Student: The target is a RhuM family protein from Eubacteriales.

Target sequence: MNEIVLFTDGEKNIEVQVSPDKETVWLTQKQMEELFDVKHVTISEHINNILSSGELDETSVGFSDKSSGGRKPKIYNLDMILSVGYRVNSKRGIAFRRWAKSH

Starting binder: MSDRIVEVVRRMIEATLRLRDFDSPEELREYRRRKSELYAEIREVLPPGSEDRREVFYFVVLIQLMVTAGSDASDAIRELREVAERIARRARRR

Backbone model:
Amino acid sequence: MNEIVLFTDGEKNIEVQVSPDKETVWLTQKQMEELFDVKHVTISEHINNILSSGELDETSVGFSDKSSGGRKPKIYNLDMILSVGYRVNSKRGIAFRRWAKSH
Amino acid sequence: MSDRIVEVVRRMIEATLRLRDFDSPEELREYRRRKSELYAEIREVLPPGSEDRREVFYFVVLIQLMVTAGSDASDAIRELREVAERIARRARRR
């Protein structure tokens, strides 16, 4: 049974669904764009690199059943979300942290 | 046994709080191994399909999401600790 969780961070309010068994969450790419506050192409590039490098495989990818008559959007599990998050966070702070540590 | 869930949850929280502090992809890979081990320990302690297992994993997943997004996870962490303590108390009474 899915549980809907309202994820709040300042002005962000994102409804996410915890999958049955609650050992993971699944997000669409659009939800990850909102969560991390980054552009669509950035999320796509990270996902592609993560899969092509073999860091994660296709078990990290699924398809939403919430589509209303169209194609079902891809959804990504917690492991993919964490890997994307690491890449986004590293870009934001890595140059400043390196400078501060060397001094 | 009865305090094992409290200890596993504590270790999971400590590991998760470091998600935004990794300086290298090797640290993320090590976190993933650690997470897998801690998940397995939760499964050993809590029966499949039990409400306790569902509730623990609900917060474990939520905290990971919040921390990786840079959100304040303090309330969710407090809830998870309380759930673990409640489970441990019930186990001692058996």

All structures and binding outcomes here come from computational prediction, not measurement.

Is there any binding benefit from L28I in the binder?

Tutor: None; it's a predicted liability. In helix 2, Ile28 keeps leucine's contact with target Tyr86 and adds Leu82. But binder Leu19 loses Leu82, and binder Arg20 loses its hydrogen bond to target Asn89. The branch near isoleucine's backbone may unsettle the local fit.

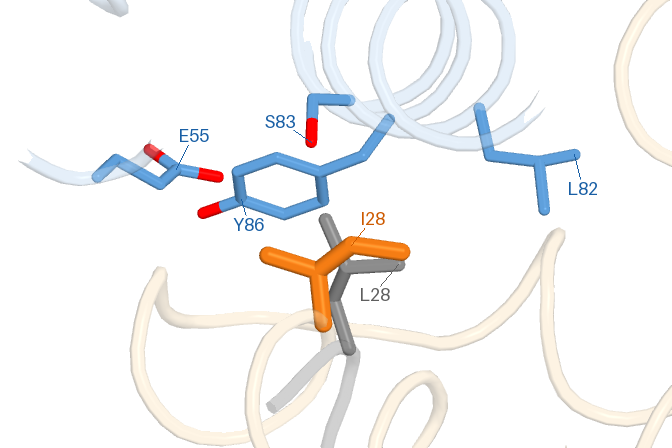
L28I near target Leu82, Ser83 and Tyr86, with the old side chain gray, the new one orange and target residues blue. The close-ups each come from a single predicted structure, whose polar contacts are dashed; the text goes by what most predictions agree on, which may be fewer bonds.

Student: Would K35R make the binder better?

Tutor: Probably not; predicted binding looks unchanged. Lysine and arginine both form a salt bridge from helix 2 to target Asp79, so either positive side chain seems to serve. The starting design remains the parent.

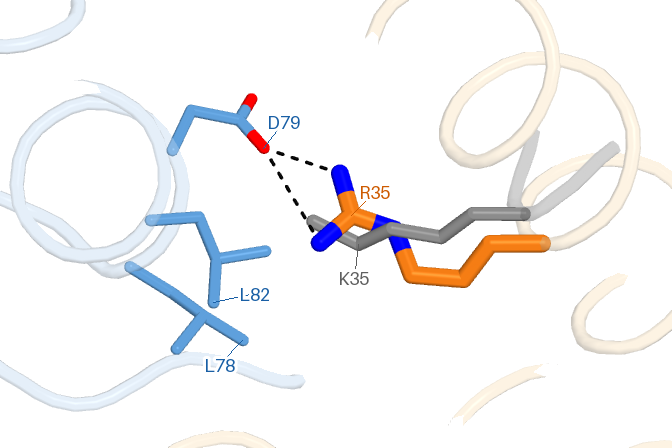
K35R beside target Leu78, Asp79 and Leu82.

Student: In the model, does T68E tighten or loosen the complex?

Tutor: Neither; the modelled complex is about as stable. Like threonine, this helix 3 glutamate touches target Phe36 and Leu82. It adds Gly85 but loses a backbone hydrogen bond to target Asn89, perhaps an even trade.

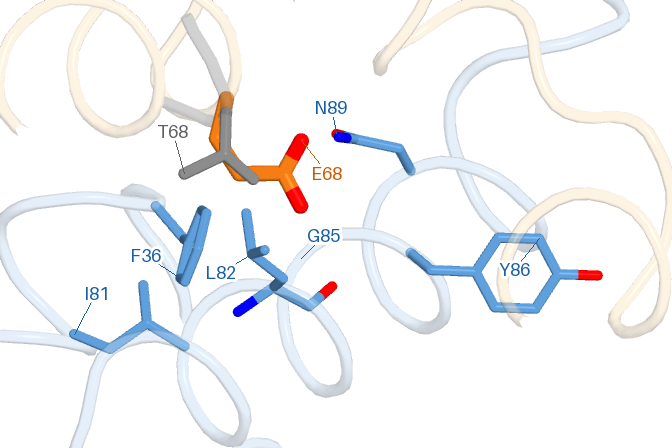
T68E among target Phe36, Leu82, Gly85 and Asn89.

Student: Any benefit from L19V, R43K and F57Y together?

Tutor: No, predicted binding suffers. The shorter Val19 in helix 1 hardly reaches target Leu82, which leucine rested against. Lys43 preserves the salt bridge to target Glu23, and Tyr57 still lies against that glutamate. Lost hydrophobic contact is a plausible cause, but no substitution is isolated.

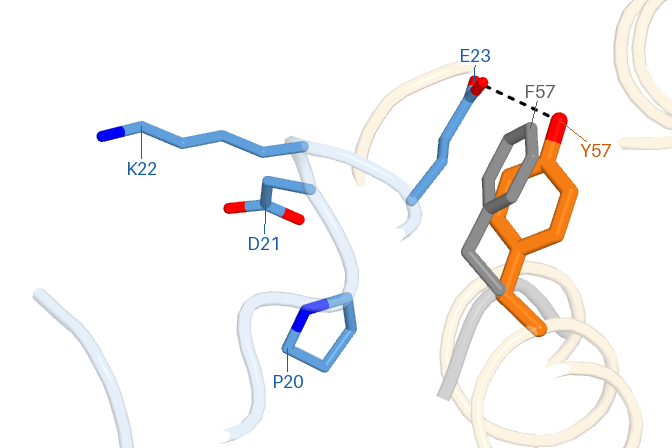
F57Y near target Pro20, Asp21, Lys22 and Glu23.

Student: Would F57L, Q64M and L65F improve the binder?

Tutor: Probably not; the prediction looks far worse. All lie in helix 3. Leu57 adds target Pro20 to its Glu23 contact, Met64 stays on Leu78, and Phe65 extends from Phe7 to Val16, Val25, Leu27 and Leu35. Binder Val61 loses target Leu78, and binder Arg20 its hydrogen bond. These contacts don't explain so large a drop or single out a cause.

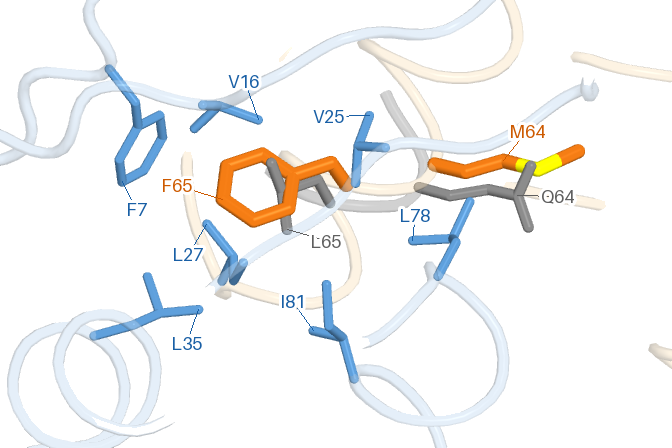
L65F and Q64M near target Phe7, Val25, Leu35 and Leu78.

Student: Does T68H tighten or loosen the modelled complex?

Tutor: It loosens it. His68 touches target Phe36, Leu82 and Gly85, while both the backbone at 68 and binder Arg20 lose hydrogen bonds to target Asn89. Glutamate was tolerated with the same neighbours, so the rigid ring may fit this parent less easily.

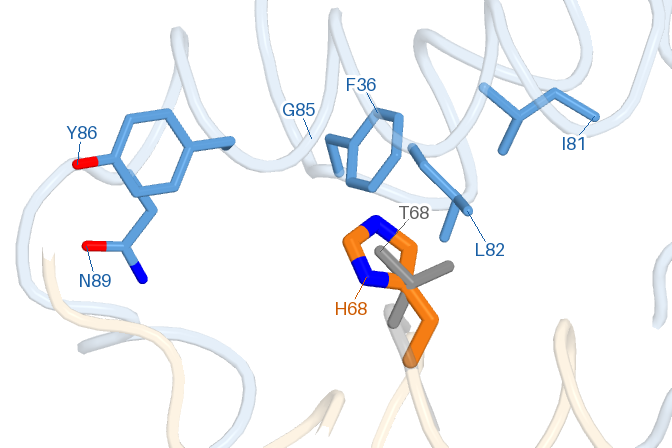
T68H among target Phe36, Leu82, Gly85 and Asn89.

Student: Is there any benefit from R20W?

Tutor: No predicted benefit, no harm. Arg20 in helix 1 bonds to target Asn89 but sits near the like charge of Arg92. Tryptophan instead lies against target Gly93, Phe96 and Arg97. Losses elsewhere, including binder Arg54's salt bridge to target Glu3, may offset that new surface.

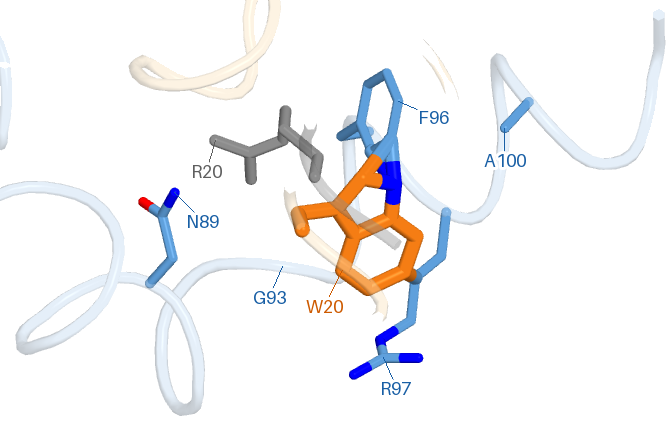
R20W near target Asn89, Gly93, Phe96 and Arg97.

Student: Would L19H make the binder better?

Tutor: Probably not; it looks worse in the prediction. His19 still meets target Leu82, but a polar ring is probably a poorer partner for that greasy side chain than leucine. Neighbouring binder Arg20 also loses its bond to target Asn89.

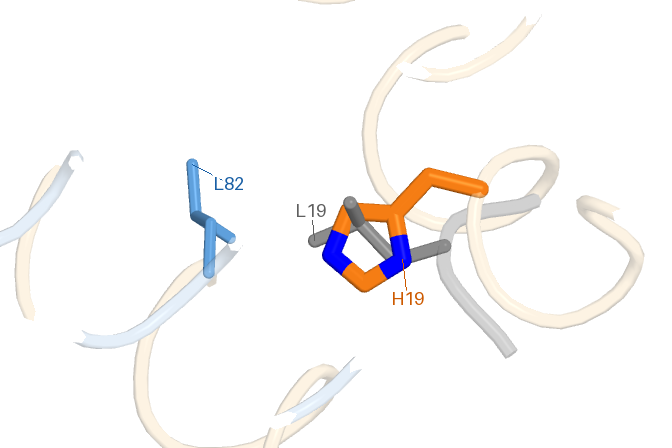
L19H beside target Leu82.

Student: In the model, does R53K tighten or loosen binding?

Tutor: Neither. Arg53 in helix 3 only grazes target Glu23, while lysine forms a salt bridge with it. Binder Arg43 already pairs with that glutamate, so another positive partner may add little.

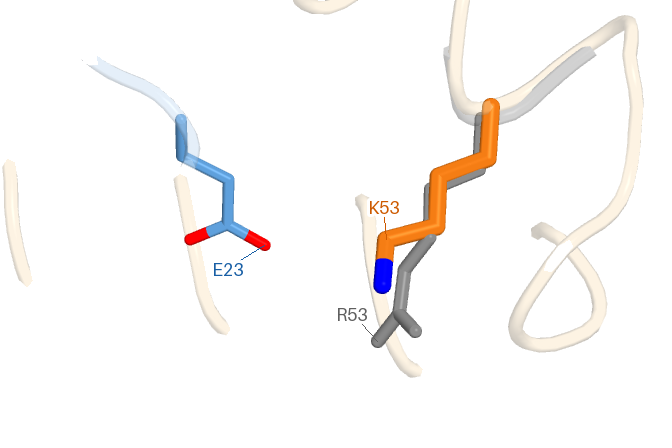
R53K beside target Glu23.

Student: Any benefit from S24G, F57M and L65N?

Tutor: None; they're a large predicted liability, and the binder can't be placed reliably. In the parent, loop residue Ser24 skims target Tyr86, Phe57 lies against Glu23, and Leu65 meets Phe7. Putting polar asparagine into hydrophobic surroundings could be costly, but so could loosening the loop with glycine or removing the ring at 57.

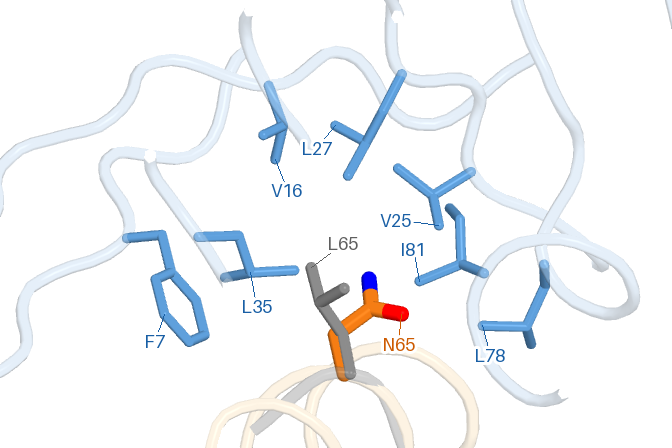
L65N laid onto the parent's pose, near target Phe7, Val25, Leu27 and Leu35.

Student: Would L65F alone make the binder better?

Tutor: Probably, yes; predicted binding improves, and this becomes the parent. Leucine reached only target Phe7, whereas phenylalanine also meets Val16, Val25, Leu27 and Leu35, apparently filling a hydrophobic pocket. The gain comes despite binder Arg20 losing its bond to target Asn89. It also suggests that the earlier drop with Phe65 came from F57L, Q64M or the combination.

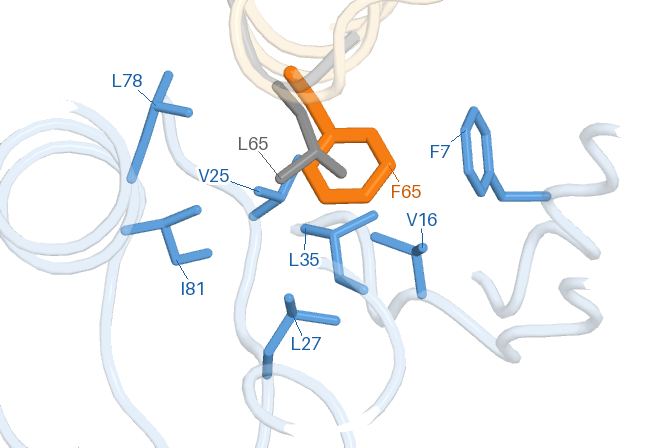
L65F among target Phe7, Val16, Val25, Leu27 and Leu35.

Student: Do F22Y, Y39F and F65Q tighten or loosen the modelled complex?

Tutor: They loosen it greatly, leaving no dependable binding arrangement. In the parent, loop residue Phe22 scarcely meets target Tyr86, and Tyr39 in helix 2 rests on target Glu23. The likeliest cause is swapping the pocket-filling ring at 65 for a polar amide, which is costly to bury, though the other substitutions may contribute.

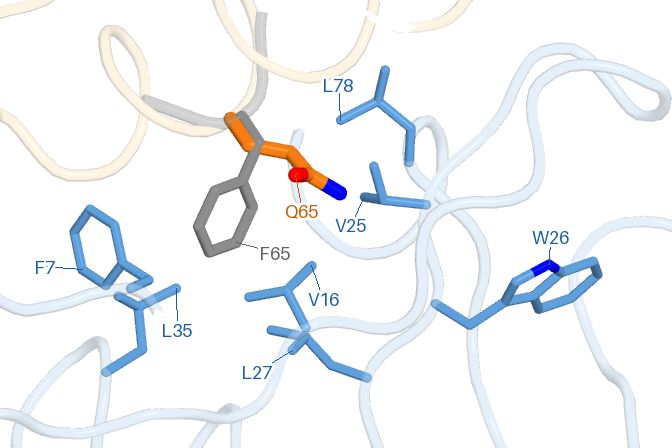
F65Q laid onto the parent's pose, near target Phe7, Val16, Val25 and Leu27.

Student: Is there any benefit from P25L?

Tutor: Neither benefit nor harm is predicted. Pro25, at the start of helix 2, only brushes target Tyr86. With leucine, the backbone hydrogen-bonds to that tyrosine, but the bond seems to be worth little.

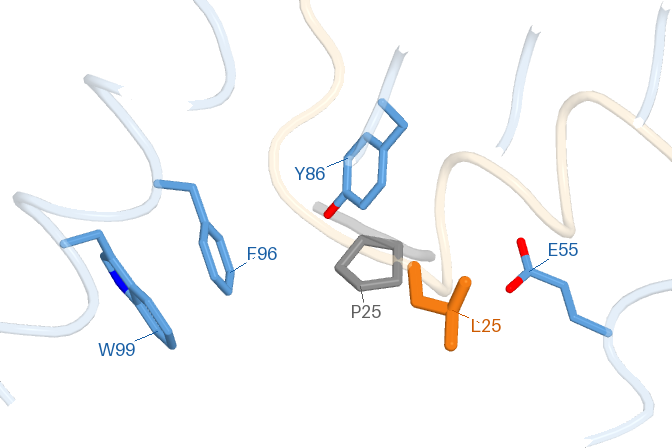
P25L near target Glu55, Tyr86, Phe96 and Trp99.

Student: Would P25M improve the binder?

Tutor: Probably not; the prediction looks unchanged. Methionine settles against target Tyr86 more fully than proline does. Since neither replacement helps, this position appears tolerant, and Pro25 stays.

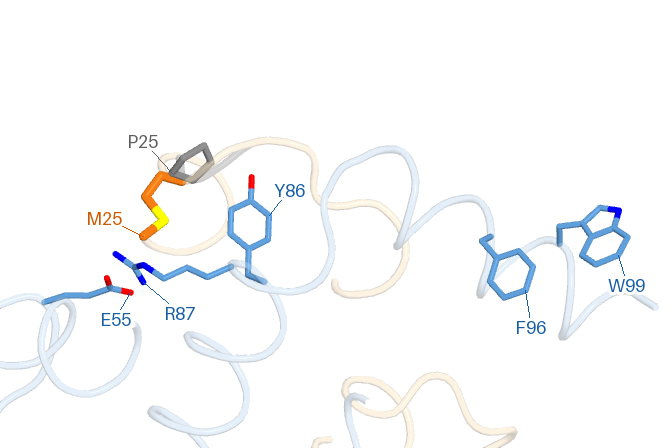
P25M near target Glu55, Tyr86 and Arg87.

Student: In the model, do R20E, F22Y and A69S tighten or loosen the complex?

Tutor: They loosen it greatly. Arg20 has no lasting contact in this parent, and Glu20 only grazes target Ile94. Tyr22 stays marginal at target Tyr86. Ser69 in helix 3 keeps alanine's contacts with target Phe7 and Leu35, where a hydroxyl may be unwelcome. Still, the contacts change too little to explain the drop.

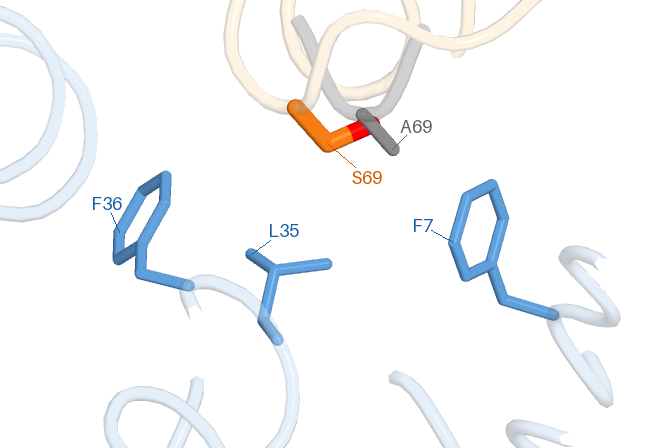
A69S beside target Phe7, Leu35 and Phe36.

Student: Any benefit from P25A, E26M and F57H?

Tutor: None; predicted binding is far worse, and the binder shifts. Positions 25 and 26 make little or no contact before or after. Phe57 lay against target Pro20 and Glu23; histidine leaves Pro20, bonds to the Asp21 backbone and meets Lys22 and Glu23. Binder Tyr58 loses target Val18 and Pro20. The polar ring may pull helix 3 out of place, though it isn't tested alone.

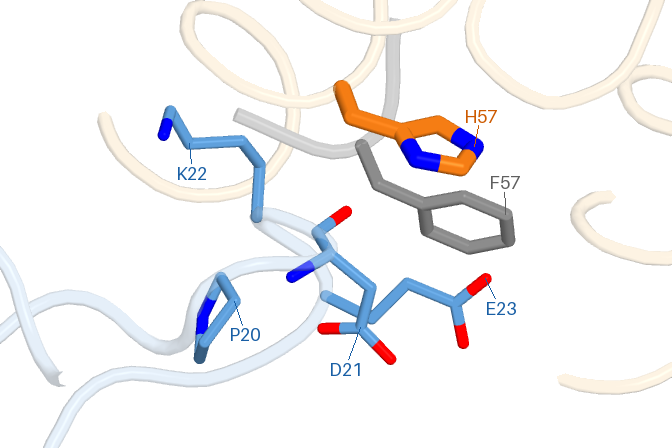
F57H near target Pro20, Asp21, Lys22 and Glu23.

Student: Would Y58F make the binder better?

Tutor: Probably not; expected binding is about the same. Either helix 3 ring covers target Glu3, Val5, Val18 and Pro20, so the hydroxyl appears dispensable.

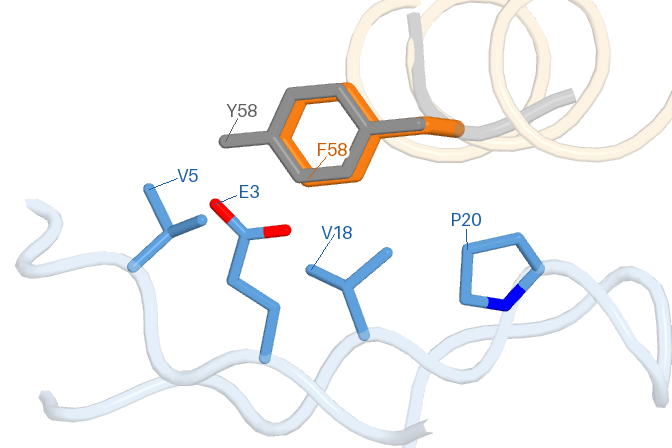
Y58F against target Glu3, Val5, Val18 and Pro20.

Student: Do F22I, E26M and L28P tighten or loosen the modelled complex?

Tutor: They loosen it. Ile22 loses a faint contact with target Tyr86, while Met26 gains one. Pro28 keeps Tyr86 but trades Leu82 for Ser83. Binder Arg32's backbone partner switches from target Asp79 to Glu55, and binder Glu27 approaches Glu55's like charge. Proline may distort helix 2, although the substitutions can't be separated.

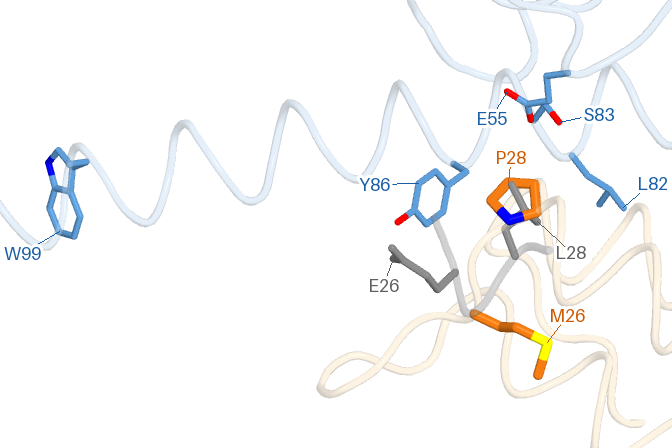
L28P and E26M near target Glu55, Leu82, Ser83 and Tyr86.

Student: Is there any benefit from T68H, A69I and A76E?

Tutor: Yes, a predicted benefit, and all are kept. Position 68 moves from target Ile81 and Leu82 to Phe36, Leu82 and Gly85. Ile69 retains target Phe7 and Leu35 and also reaches Trp99. In helix 4, where alanine had no lasting contact, Glu76 forms a salt bridge with target Lys101. More hydrophobic contact and charge pairing could both help, but none earns separate credit. T68H alone hurt the earlier parent, so it may depend on its neighbours or simply be outweighed.

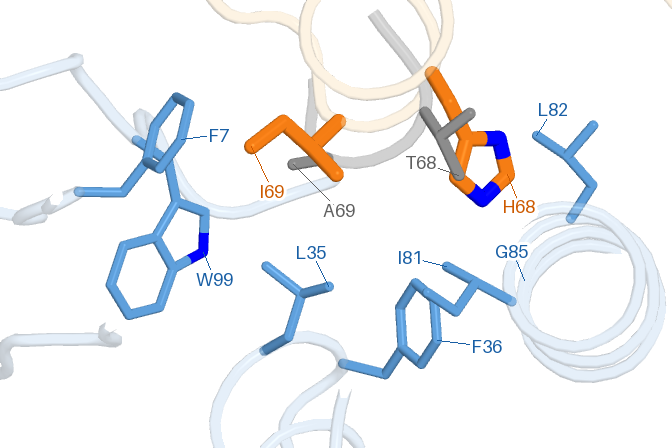
T68H and A69I near target Phe7, Leu35, Phe36, Leu82 and Trp99.

Student: Which design is best overall?

Tutor: That last one, carrying L65F, T68H, A69I and A76E. It is predicted to bind far better than the start, with a confidently modelled interface.

Final binder: MSDRIVEVVRRMIEATLRLRDFDSPEELREYRRRKSELYAEIREVLPPGSEDRREVFYFVVLIQFMVHIGSDASDEIRELREVAERIARRARRR

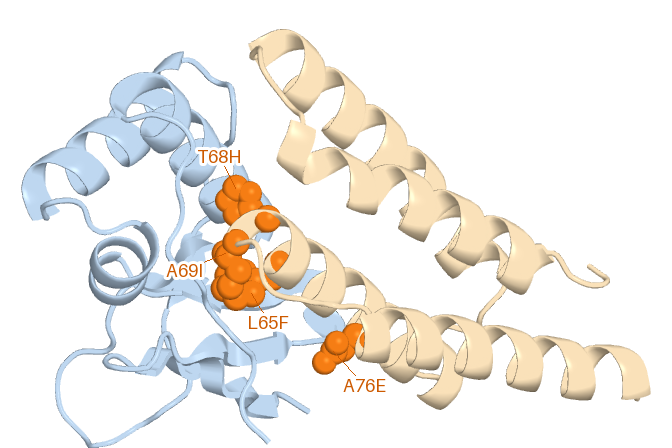
The final complex, with the target pale blue, the binder pale orange and side chains that differ from the start as orange spheres.

Student: So what does this target want from a binder?

Tutor: The predictions favor a hydrophobic face on helix 3, centred on phenylalanine at 65 in the pocket around target Phe7, Val16, Val25, Leu27 and Leu35. This is the only substitution that helps when tested alone. Binder Val61 and Ile69 flank it, and position 58 accepts tyrosine or phenylalanine. Phe57 is best retained, since every combination replacing it fares worse. Toward target Leu82 and the Ser83–Tyr86 surface, leucine is preferred at binder positions 19 and 28.

Around that core, the modelled interface pairs opposite charges: binder Arg32 with target Glu55 and Asp79, lysine or arginine at 35 with Asp79, Arg43 with Glu23, and Glu76 with Lys101. His68, Ile69 and Glu76 are supported only as a set.

The predictions argue against polar residues at 65 and 69 and proline at 28, though that evidence comes from combined substitutions. Extra contacts at 20, 25 or 53 bring no predicted gain by themselves.